# Nanobody design against a Bacillaceae anti-sigma factor antagonist

The target is an anti-sigma factor antagonist from Bacillaceae.

Target sequence: MNILIDVRDLNDSKYVTIRGEIDVYTAPELKEQLLPISEMEKVNMIVDLRGVSYLDSTGLGVFIGIFKNVQKNHGEFKLVGLSERLERLFSITGLSEIMTIERKLEGELT

Starting nanobody, numbered sequentially along the chain: DVQLVESGGGLVQPGGSLRLSCAASESLSRIAVMAWYRQGPGEQRELVAVILKDGITFYADSVKGRFTISRDNAKNMVYLLMSNLRPEDTAVYYCNRLGGGPWGQGTQVTVSS

The two are predicted to dock like this:
């Protein structure tokens, strides 16, 4: 199982792009890469999930932990680029009421 | 699927405390994220608190500072300690794994003078 993680400075944000499957086998690498960013004071962290084909409860746990760390350090954490499947997962689990999730690209019309 | 039985609900006055329990049919050590949810009358079920396998916790803003989630893997139990209860906390409370399977029957909490 492979995961590709890219971190870029974009404007004044840390922009993280993830490609692949997030599960028990890949979650440790994801956590290892995101944890230092989450510990930055006042970080604006954006995680782009458009390349994520699978996300289970282990992966959700990583994002919850990272989110808590970002908040602890007075930062902002946002998930973007979710597929319909991932949007449903965050909605069903109730995480969309807790985390900042961009459901559609800004300016998109119905 | 793991079977979950909620208990510990009841009638309590505003400002009171309750401890909810969730008994799991299989080992919690295999479950990455456990959660408590609640559903008030005519409302959708909402996430209240989560606890990760490593003990990290997270709470909805509406209960932060008043509720504490914990897990006892040796006893296969998840708990929700609720303090300083308010009428708006009135709901049926459910535990489940995050992203998980069937819901139990829940346990009713009613906060009323």

All structures and binding outcomes here are computational predictions, and none has been measured.

## CDR3 and the neighbouring loops

The first mutant, L98K, scores below the starting design, which remains the template. Leu98 in CDR3 rests against the target's Leu60 and Thr93, and with lysine there the complex no longer has a reliable predicted arrangement. A likely reason is that this largely nonpolar patch offers little to compensate for burying a charge.

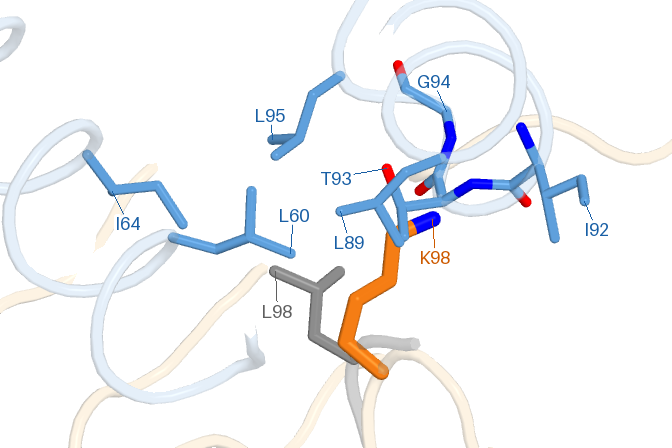
L98K laid onto the template's pose near target Leu60, Thr93 and Leu95, with the old side chain gray, the new one orange and target residues blue. In every panel, a dashed line is a polar contact in that particular model; the description keeps to bonds found in a majority of the models.

T57Q scores about level with the template and is not kept. Thr57 in CDR2 hydrogen bonds to the target's Lys68 through its backbone, and Gln57 makes the same bond. Since the interaction belongs to the main chain, it makes sense that swapping one polar side chain for another has little effect.

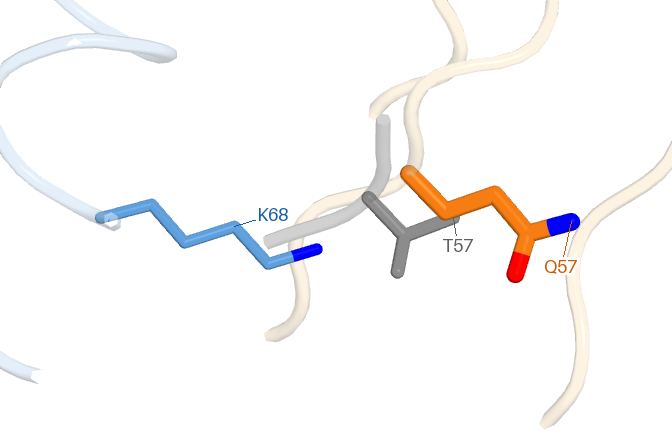
T57Q beside target Lys68.

Combining A32K, D54L and G101R gives a mutant that scores below the template. Ala32 in CDR1 sits against target Thr58, Asp54 in CDR2 forms a salt bridge with target Lys31, and Gly101 in CDR3 has no consistent contact. The mutant cannot be placed on the target with confidence. Losing the acid opposite Lys31 could be costly, as could crowding a long lysine into an alanine's space, but the effects cannot be separated.

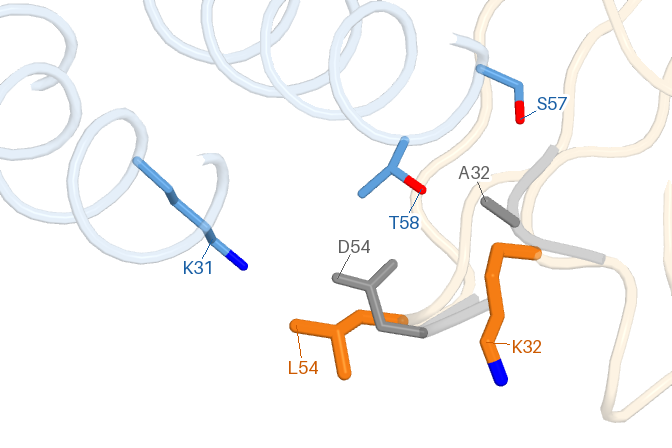
A32K and D54L laid onto the template's pose, with target Lys31, Ser57 and Thr58.

L52N, F58W and L98M together also score below the template, leaving the binding mode uncertain. All three replace hydrophobic contact residues. In CDR2, Leu52 lies on target Gly61 while Phe58 lies against target Ile64, Phe67, Lys68 and Ile98, and in CDR3, Leu98 meets target Leu60 and Thr93. One position becomes polar, one bulkier and one more flexible, and this mutant alone cannot say which matters.

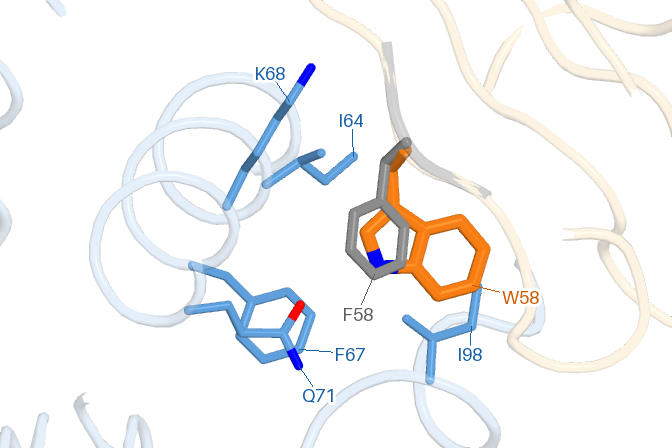
F58W laid onto the template's pose among target Ile64, Phe67, Lys68 and Ile98.

## CDR2 against the target helix

With V50W, the design scores below the template. Val50, at the base of CDR2, makes a compact hydrophobic contact with target Ile64, whereas the tryptophan version has no dependable docking geometry. The indole is probably too large for the gap and holds the two surfaces apart.

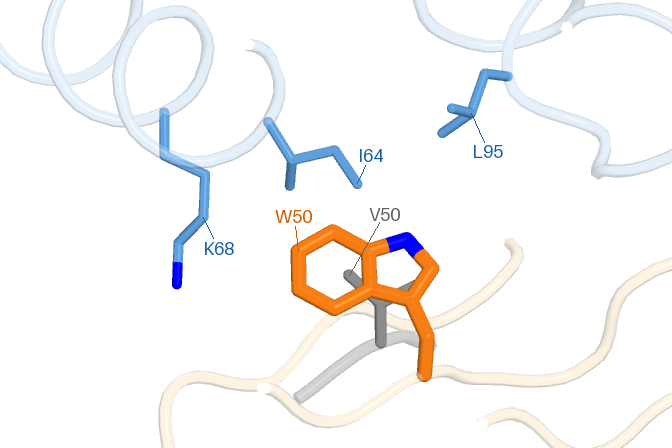
V50W with target Ile64, Lys68 and Leu95.

The L52W mutant likewise comes in below the template. Leu52 covers target Gly61, where the lack of a side chain lets the binder come right up to the helix backbone. No convincing complex is predicted with tryptophan, which suggests that the room over this glycine is too limited for a broad, rigid ring system.

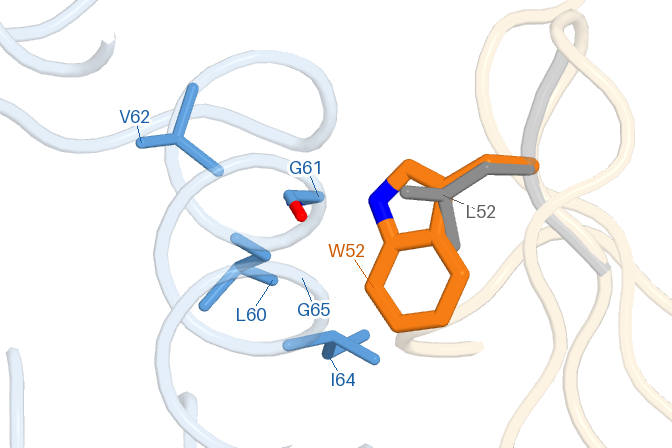
L52W laid onto the template's pose over target Gly61, Ile64 and Gly65.

Next come D54G, T57Y and L98V, which jointly score below the template. Glycine removes the salt bridge to target Lys31, tyrosine adds bulk where the binder's backbone bonds to target Lys68, and valine shortens the side chain reaching target Leu60 and Thr93. The resulting placement is too uncertain to read new contacts from, and any of the three could contribute.

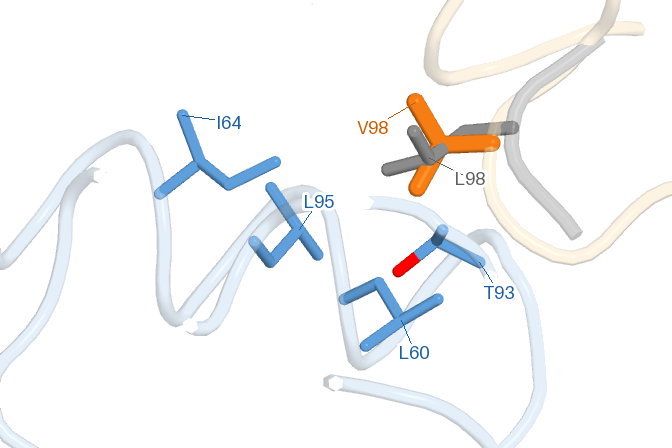
L98V near target Leu60, Thr93 and Leu95.

D54E scores below the template, even though it keeps the negative charge. Asp54 pairs with target Lys31, but with glutamate the whole interface becomes doubtful. The extra methylene may misplace the carboxylate, or the CDR2 turn may prefer aspartate, whose short side chain often stabilizes tight turns. The contacts do not settle this, but charge alone seems insufficient.

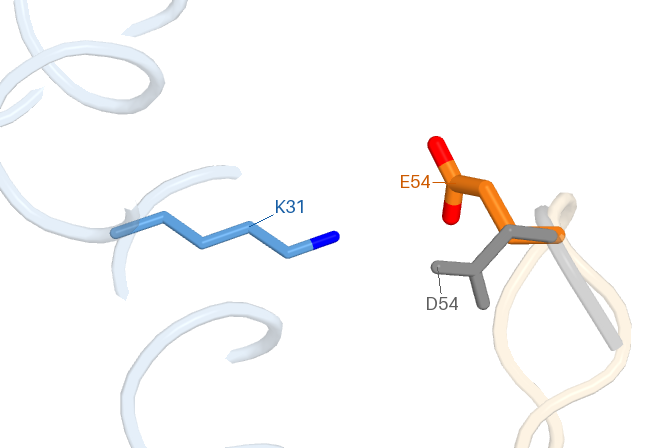
D54E laid onto the template's pose opposite target Lys31.

Changing Phe58 to aspartate, F58D, yields a score below the template's. The ring had been lying against target Ile64, Phe67, Lys68 and Ile98, and no trustworthy pose remains without it. Although the lysine might look like a partner for an acid, the rest of this site is hydrophobic. A carboxylate here would probably shed water without gaining enough in return.

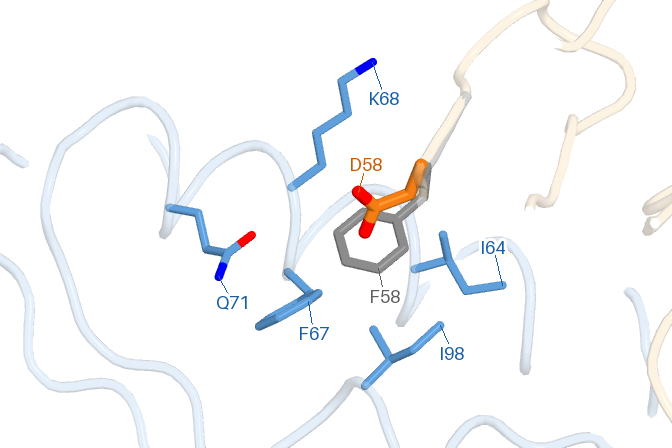
F58D laid onto the template's pose, surrounded by target Ile64, Phe67, Lys68 and Ile98.

A mutant carrying F58Y, L98S and G99K scores below the template as well. Tyrosine adds a hydroxyl to the ring facing target Ile64 and Phe67, serine strips away the hydrocarbon that met target Leu60 and Thr93, and lysine replaces a CDR3 glycine that only grazed that threonine. The prediction does not settle on a complex. Making both hydrophobic contacts more polar is a plausible cause, though no single change is isolated.

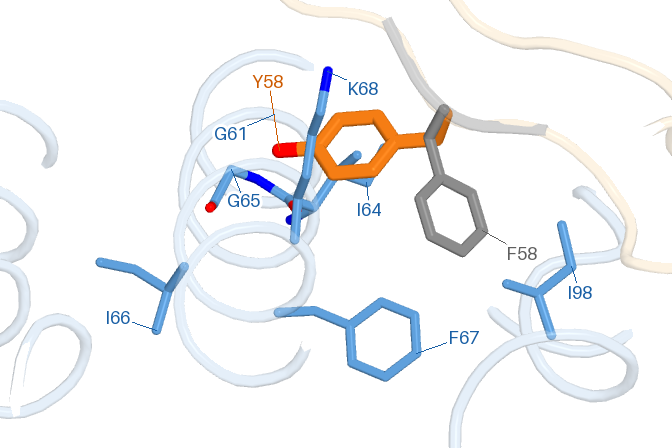
F58Y laid onto the template's pose beside target Ile64, Phe67, Lys68 and Ile98.

On its own, L52Y scores below the template. The leucine's contact with target Gly61 gives way to an unresolved interface, as it does with tryptophan. Two aromatics behaving alike support the idea that this spot on the helix has little room for a ring.

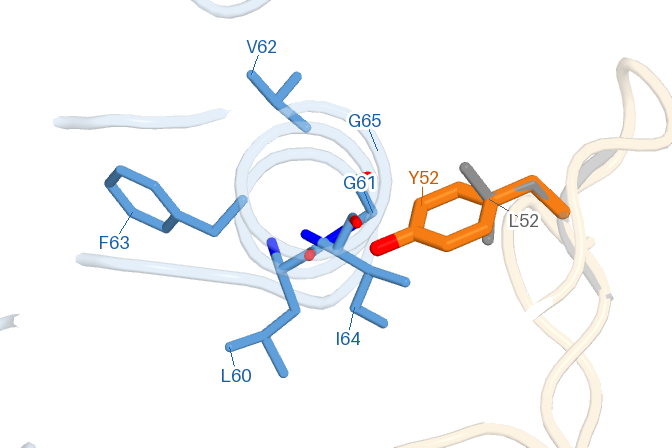
L52Y laid onto the template's pose near target Gly61, Ile64 and Gly65.

## The CDR1 and CDR3 margins and the CDR2 contacts

V33D, F58Y and R97P, made together, score below the template. Val33 in CDR1 lightly brushes target Ser57, Gly61 and Ile64, Phe58 occupies its hydrophobic site, and Arg97 in CDR3 has no regular partner on the target. There is no credible pose for the mutant. An acid near target Ile64 or a proline constraining CDR3 could each be disruptive, so tyrosine, again tested only in company, cannot be judged separately.

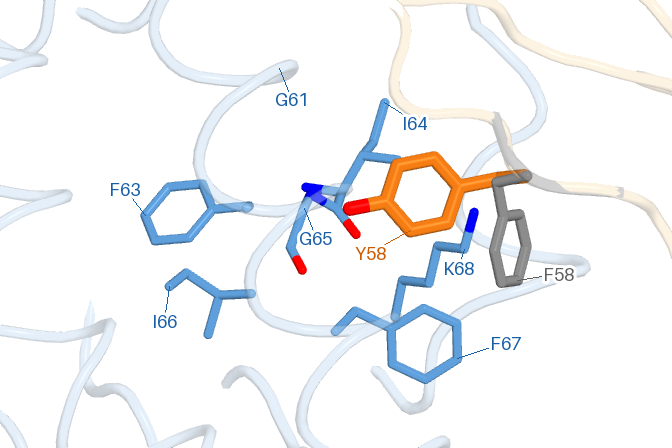
F58Y laid onto the template's pose alongside target Ile64, Gly65, Phe67 and Lys68.

L52K lands below the template. Lysine is slimmer than the aromatics, yet it too leaves the docking in doubt where leucine sat on target Gly61. It is long and charged, and may be hard to accommodate so close to the helix. Repulsion from the target's nearby Lys31 is another possibility.

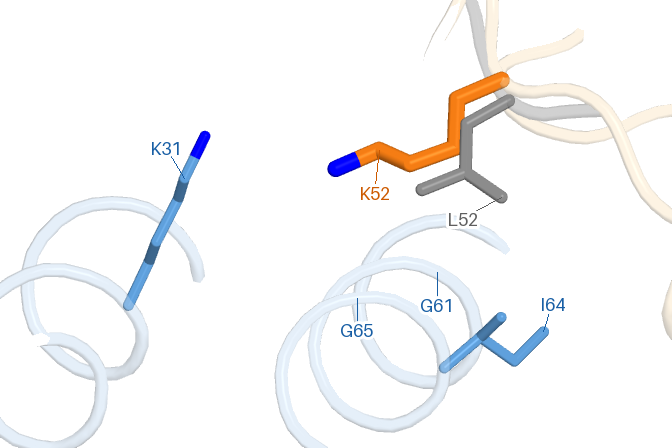
L52K with target Lys31, Gly61 and Ile64.

The single change R97Y scores below the template. Arg97 makes no persistent contact with the target, but replacing it still leaves the complex poorly defined. The contacts do not explain this result, and an indirect effect on the shape of CDR3 is only a guess.

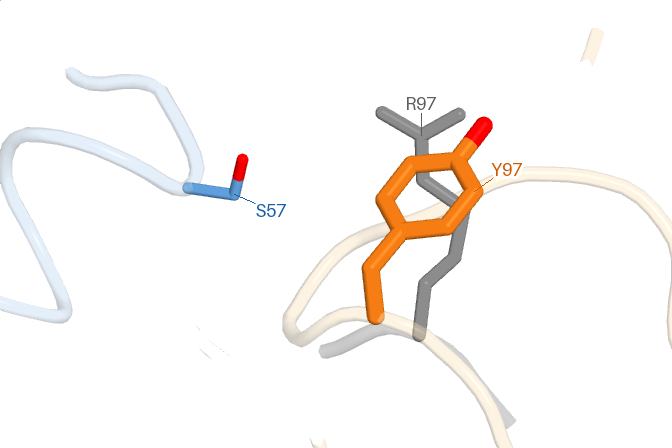
R97Y near target Ser57.

Tested alone, F58W scores below the template. Phenylalanine fits against target Ile64, Phe67, Lys68 and Ile98, while the larger indole gives no secure placement, presumably because it overfills the site. This change would therefore be enough to account for the earlier result with L52N and L98M, which leaves the merits of those two open.

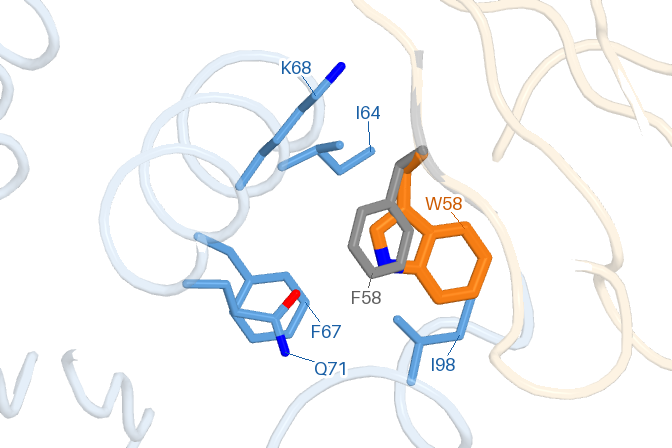
F58W laid onto the template's pose next to target Ile64, Phe67, Lys68 and Ile98.

For I56P, the score is below the template's. Ile56 in CDR2 has only a glancing contact with target Lys68, so there is little direct packing to lose, yet the predicted complex becomes unreliable. Proline removes a backbone NH and restricts the chain, and it may distort the stretch that presents the binder's Asp54, Thr57 and Phe58.

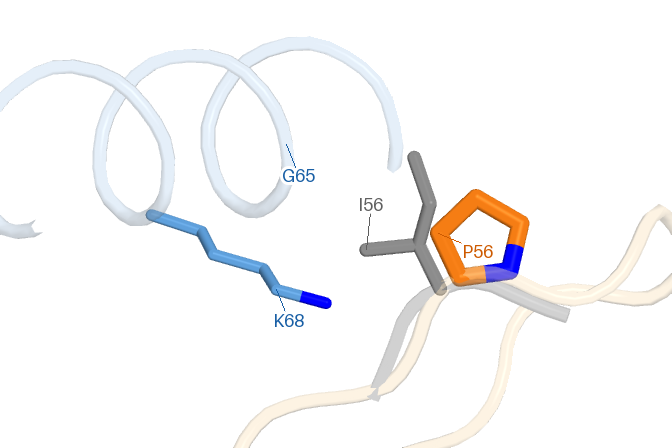
I56P beside target Gly65 and Lys68.

F58I scores above the template and takes its place. Isoleucine keeps the contacts with target Ile64 and Ile98 while giving up those that phenylalanine made with target Phe67 and Lys68. The gain thus does not seem to come from touching more of the target. A compact, branched hydrophobe may let the surrounding surfaces seat better, which would fit the poorer results with both the larger tryptophan and the charged aspartate.

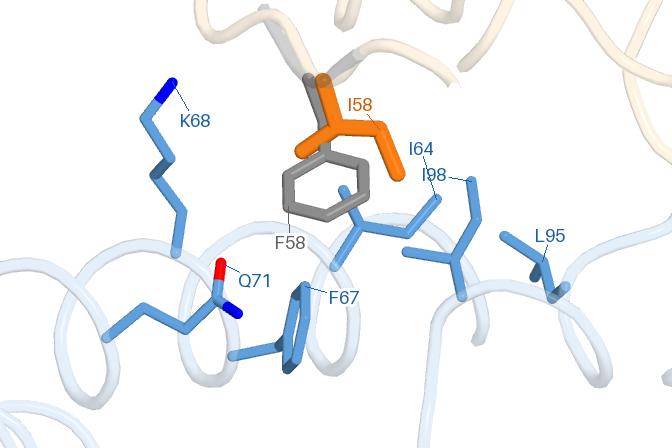
F58I among target Ile64, Phe67, Lys68, Leu95 and Ile98.

## The three loops around target Ser57 to Lys68

Adding A32N, L52N and L98M to the Ile58 template produces a mutant that scores far above it, and all three changes carry forward. In this template, Ala32 only skims target Ser57 and Thr58, whereas Asn32 sits firmly against both. Leu52 lies on target Gly61 and Ile64, and Asn52 instead hydrogen bonds to the backbone of that glycine. Met98 keeps the partners that leucine has in this template, target Leu60, Thr93 and Leu95. The binder's unchanged Val33 also settles against target Ile64.

The chemistry is plausible for each. A small amide suits the two hydroxyl-bearing target residues, another can reach the backbone exposed at a glycine, and methionine can mold itself to a nonpolar patch. No mutant isolates any of them, so the credit belongs to the set. Notably, L52N and L98M scored below the template when paired with Trp58, so a poor combination need not rule out its individual changes.

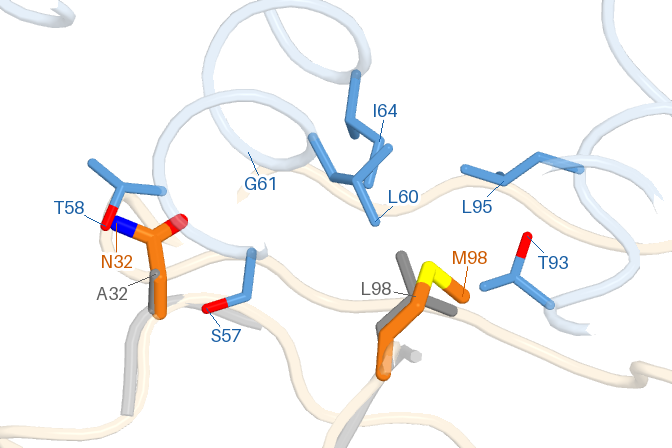
L98M and A32N with target Ser57, Thr58, Leu60, Thr93 and Leu95.

I56D scores above this template and is kept. By now Ile56 lies against target Gly65 and Lys68, and aspartate preserves both contacts while adding a salt bridge to the lysine. The binder's Asn52 gains a contact with target Ile64, while its Thr57 loses the backbone hydrogen bond to Lys68. The new charge pair probably outweighs that loss. Compared with position 58, this spot has fewer hydrophobic neighbours, which may be why an acid suits it.

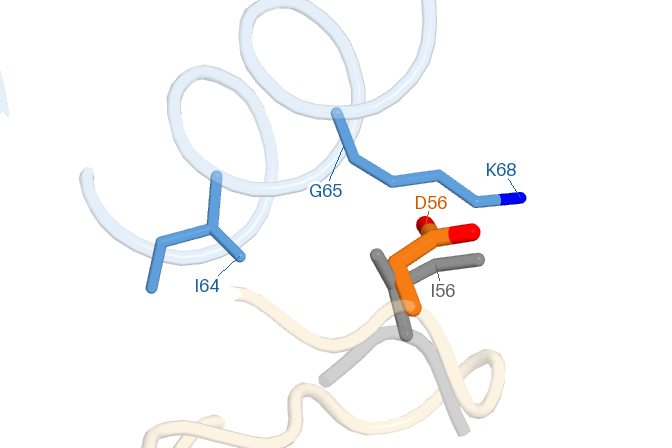
I56D with target Ile64, Gly65 and Lys68.

## What the target wants from a binder

The best design overall carries A32N, L52N, I56D, F58I and L98M. It scores far above the starting nanobody, and its interface is predicted with confidence.

Final sequence: DVQLVESGGGLVQPGGSLRLSCAASESLSRINVMAWYRQGPGEQRELVAVINKDGDTIYADSVKGRFTISRDNAKNMVYLLMSNLRPEDTAVYYCNRMGGGPWGQGTQVTVSS

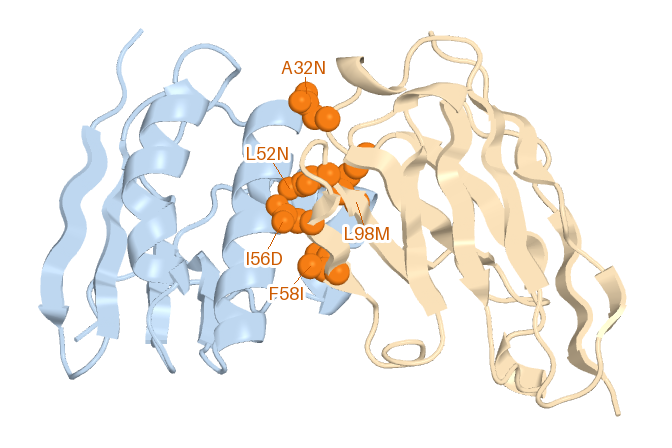
The final complex, with the target pale blue, the binder pale orange and the side chains that differ from the start as orange spheres.

The predictions favor moderately sized nonpolar side chains over the target's hydrophobic surface. Target Ile64 is central, touched by the binder's Val33, Val50, Asn52 and Ile58. In the final model, Ile58 also reaches target Phe67, Lys68 and Ile98, and Met98 covers target Leu60, Thr93 and Leu95. Two framework residues, never varied, extend this surface: Leu47 lies on target Gly94, Leu95 and Ile98, and Tyr37 hydrogen bonds to the backbone of target Thr93.

Around that core, the models favor short polar side chains with specific partners. Asn32 hydrogen bonds to target Ser57 and Thr58, and Asn52 to the backbone of target Gly61, although these two and Met98 are supported only as a group. Aspartates at binder positions 54 and 56 pair with target Lys31 and Lys68, respectively. One possible liability remains untested, since the binder's Glu46 sits close to the like-charged target Glu97.

The changes to avoid in the binder, going by the predictions on the starting template, are tryptophan at 50, 52 or 58, tyrosine at 52, lysine at 52 or 98, aspartate at 58 and proline at 56. Even glutamate at 54 and tyrosine at the noncontacting position 97 are disfavored. Overall, the predicted preference is for compact hydrophobes in the middle, small amides against the helix and short acids facing the two target lysines.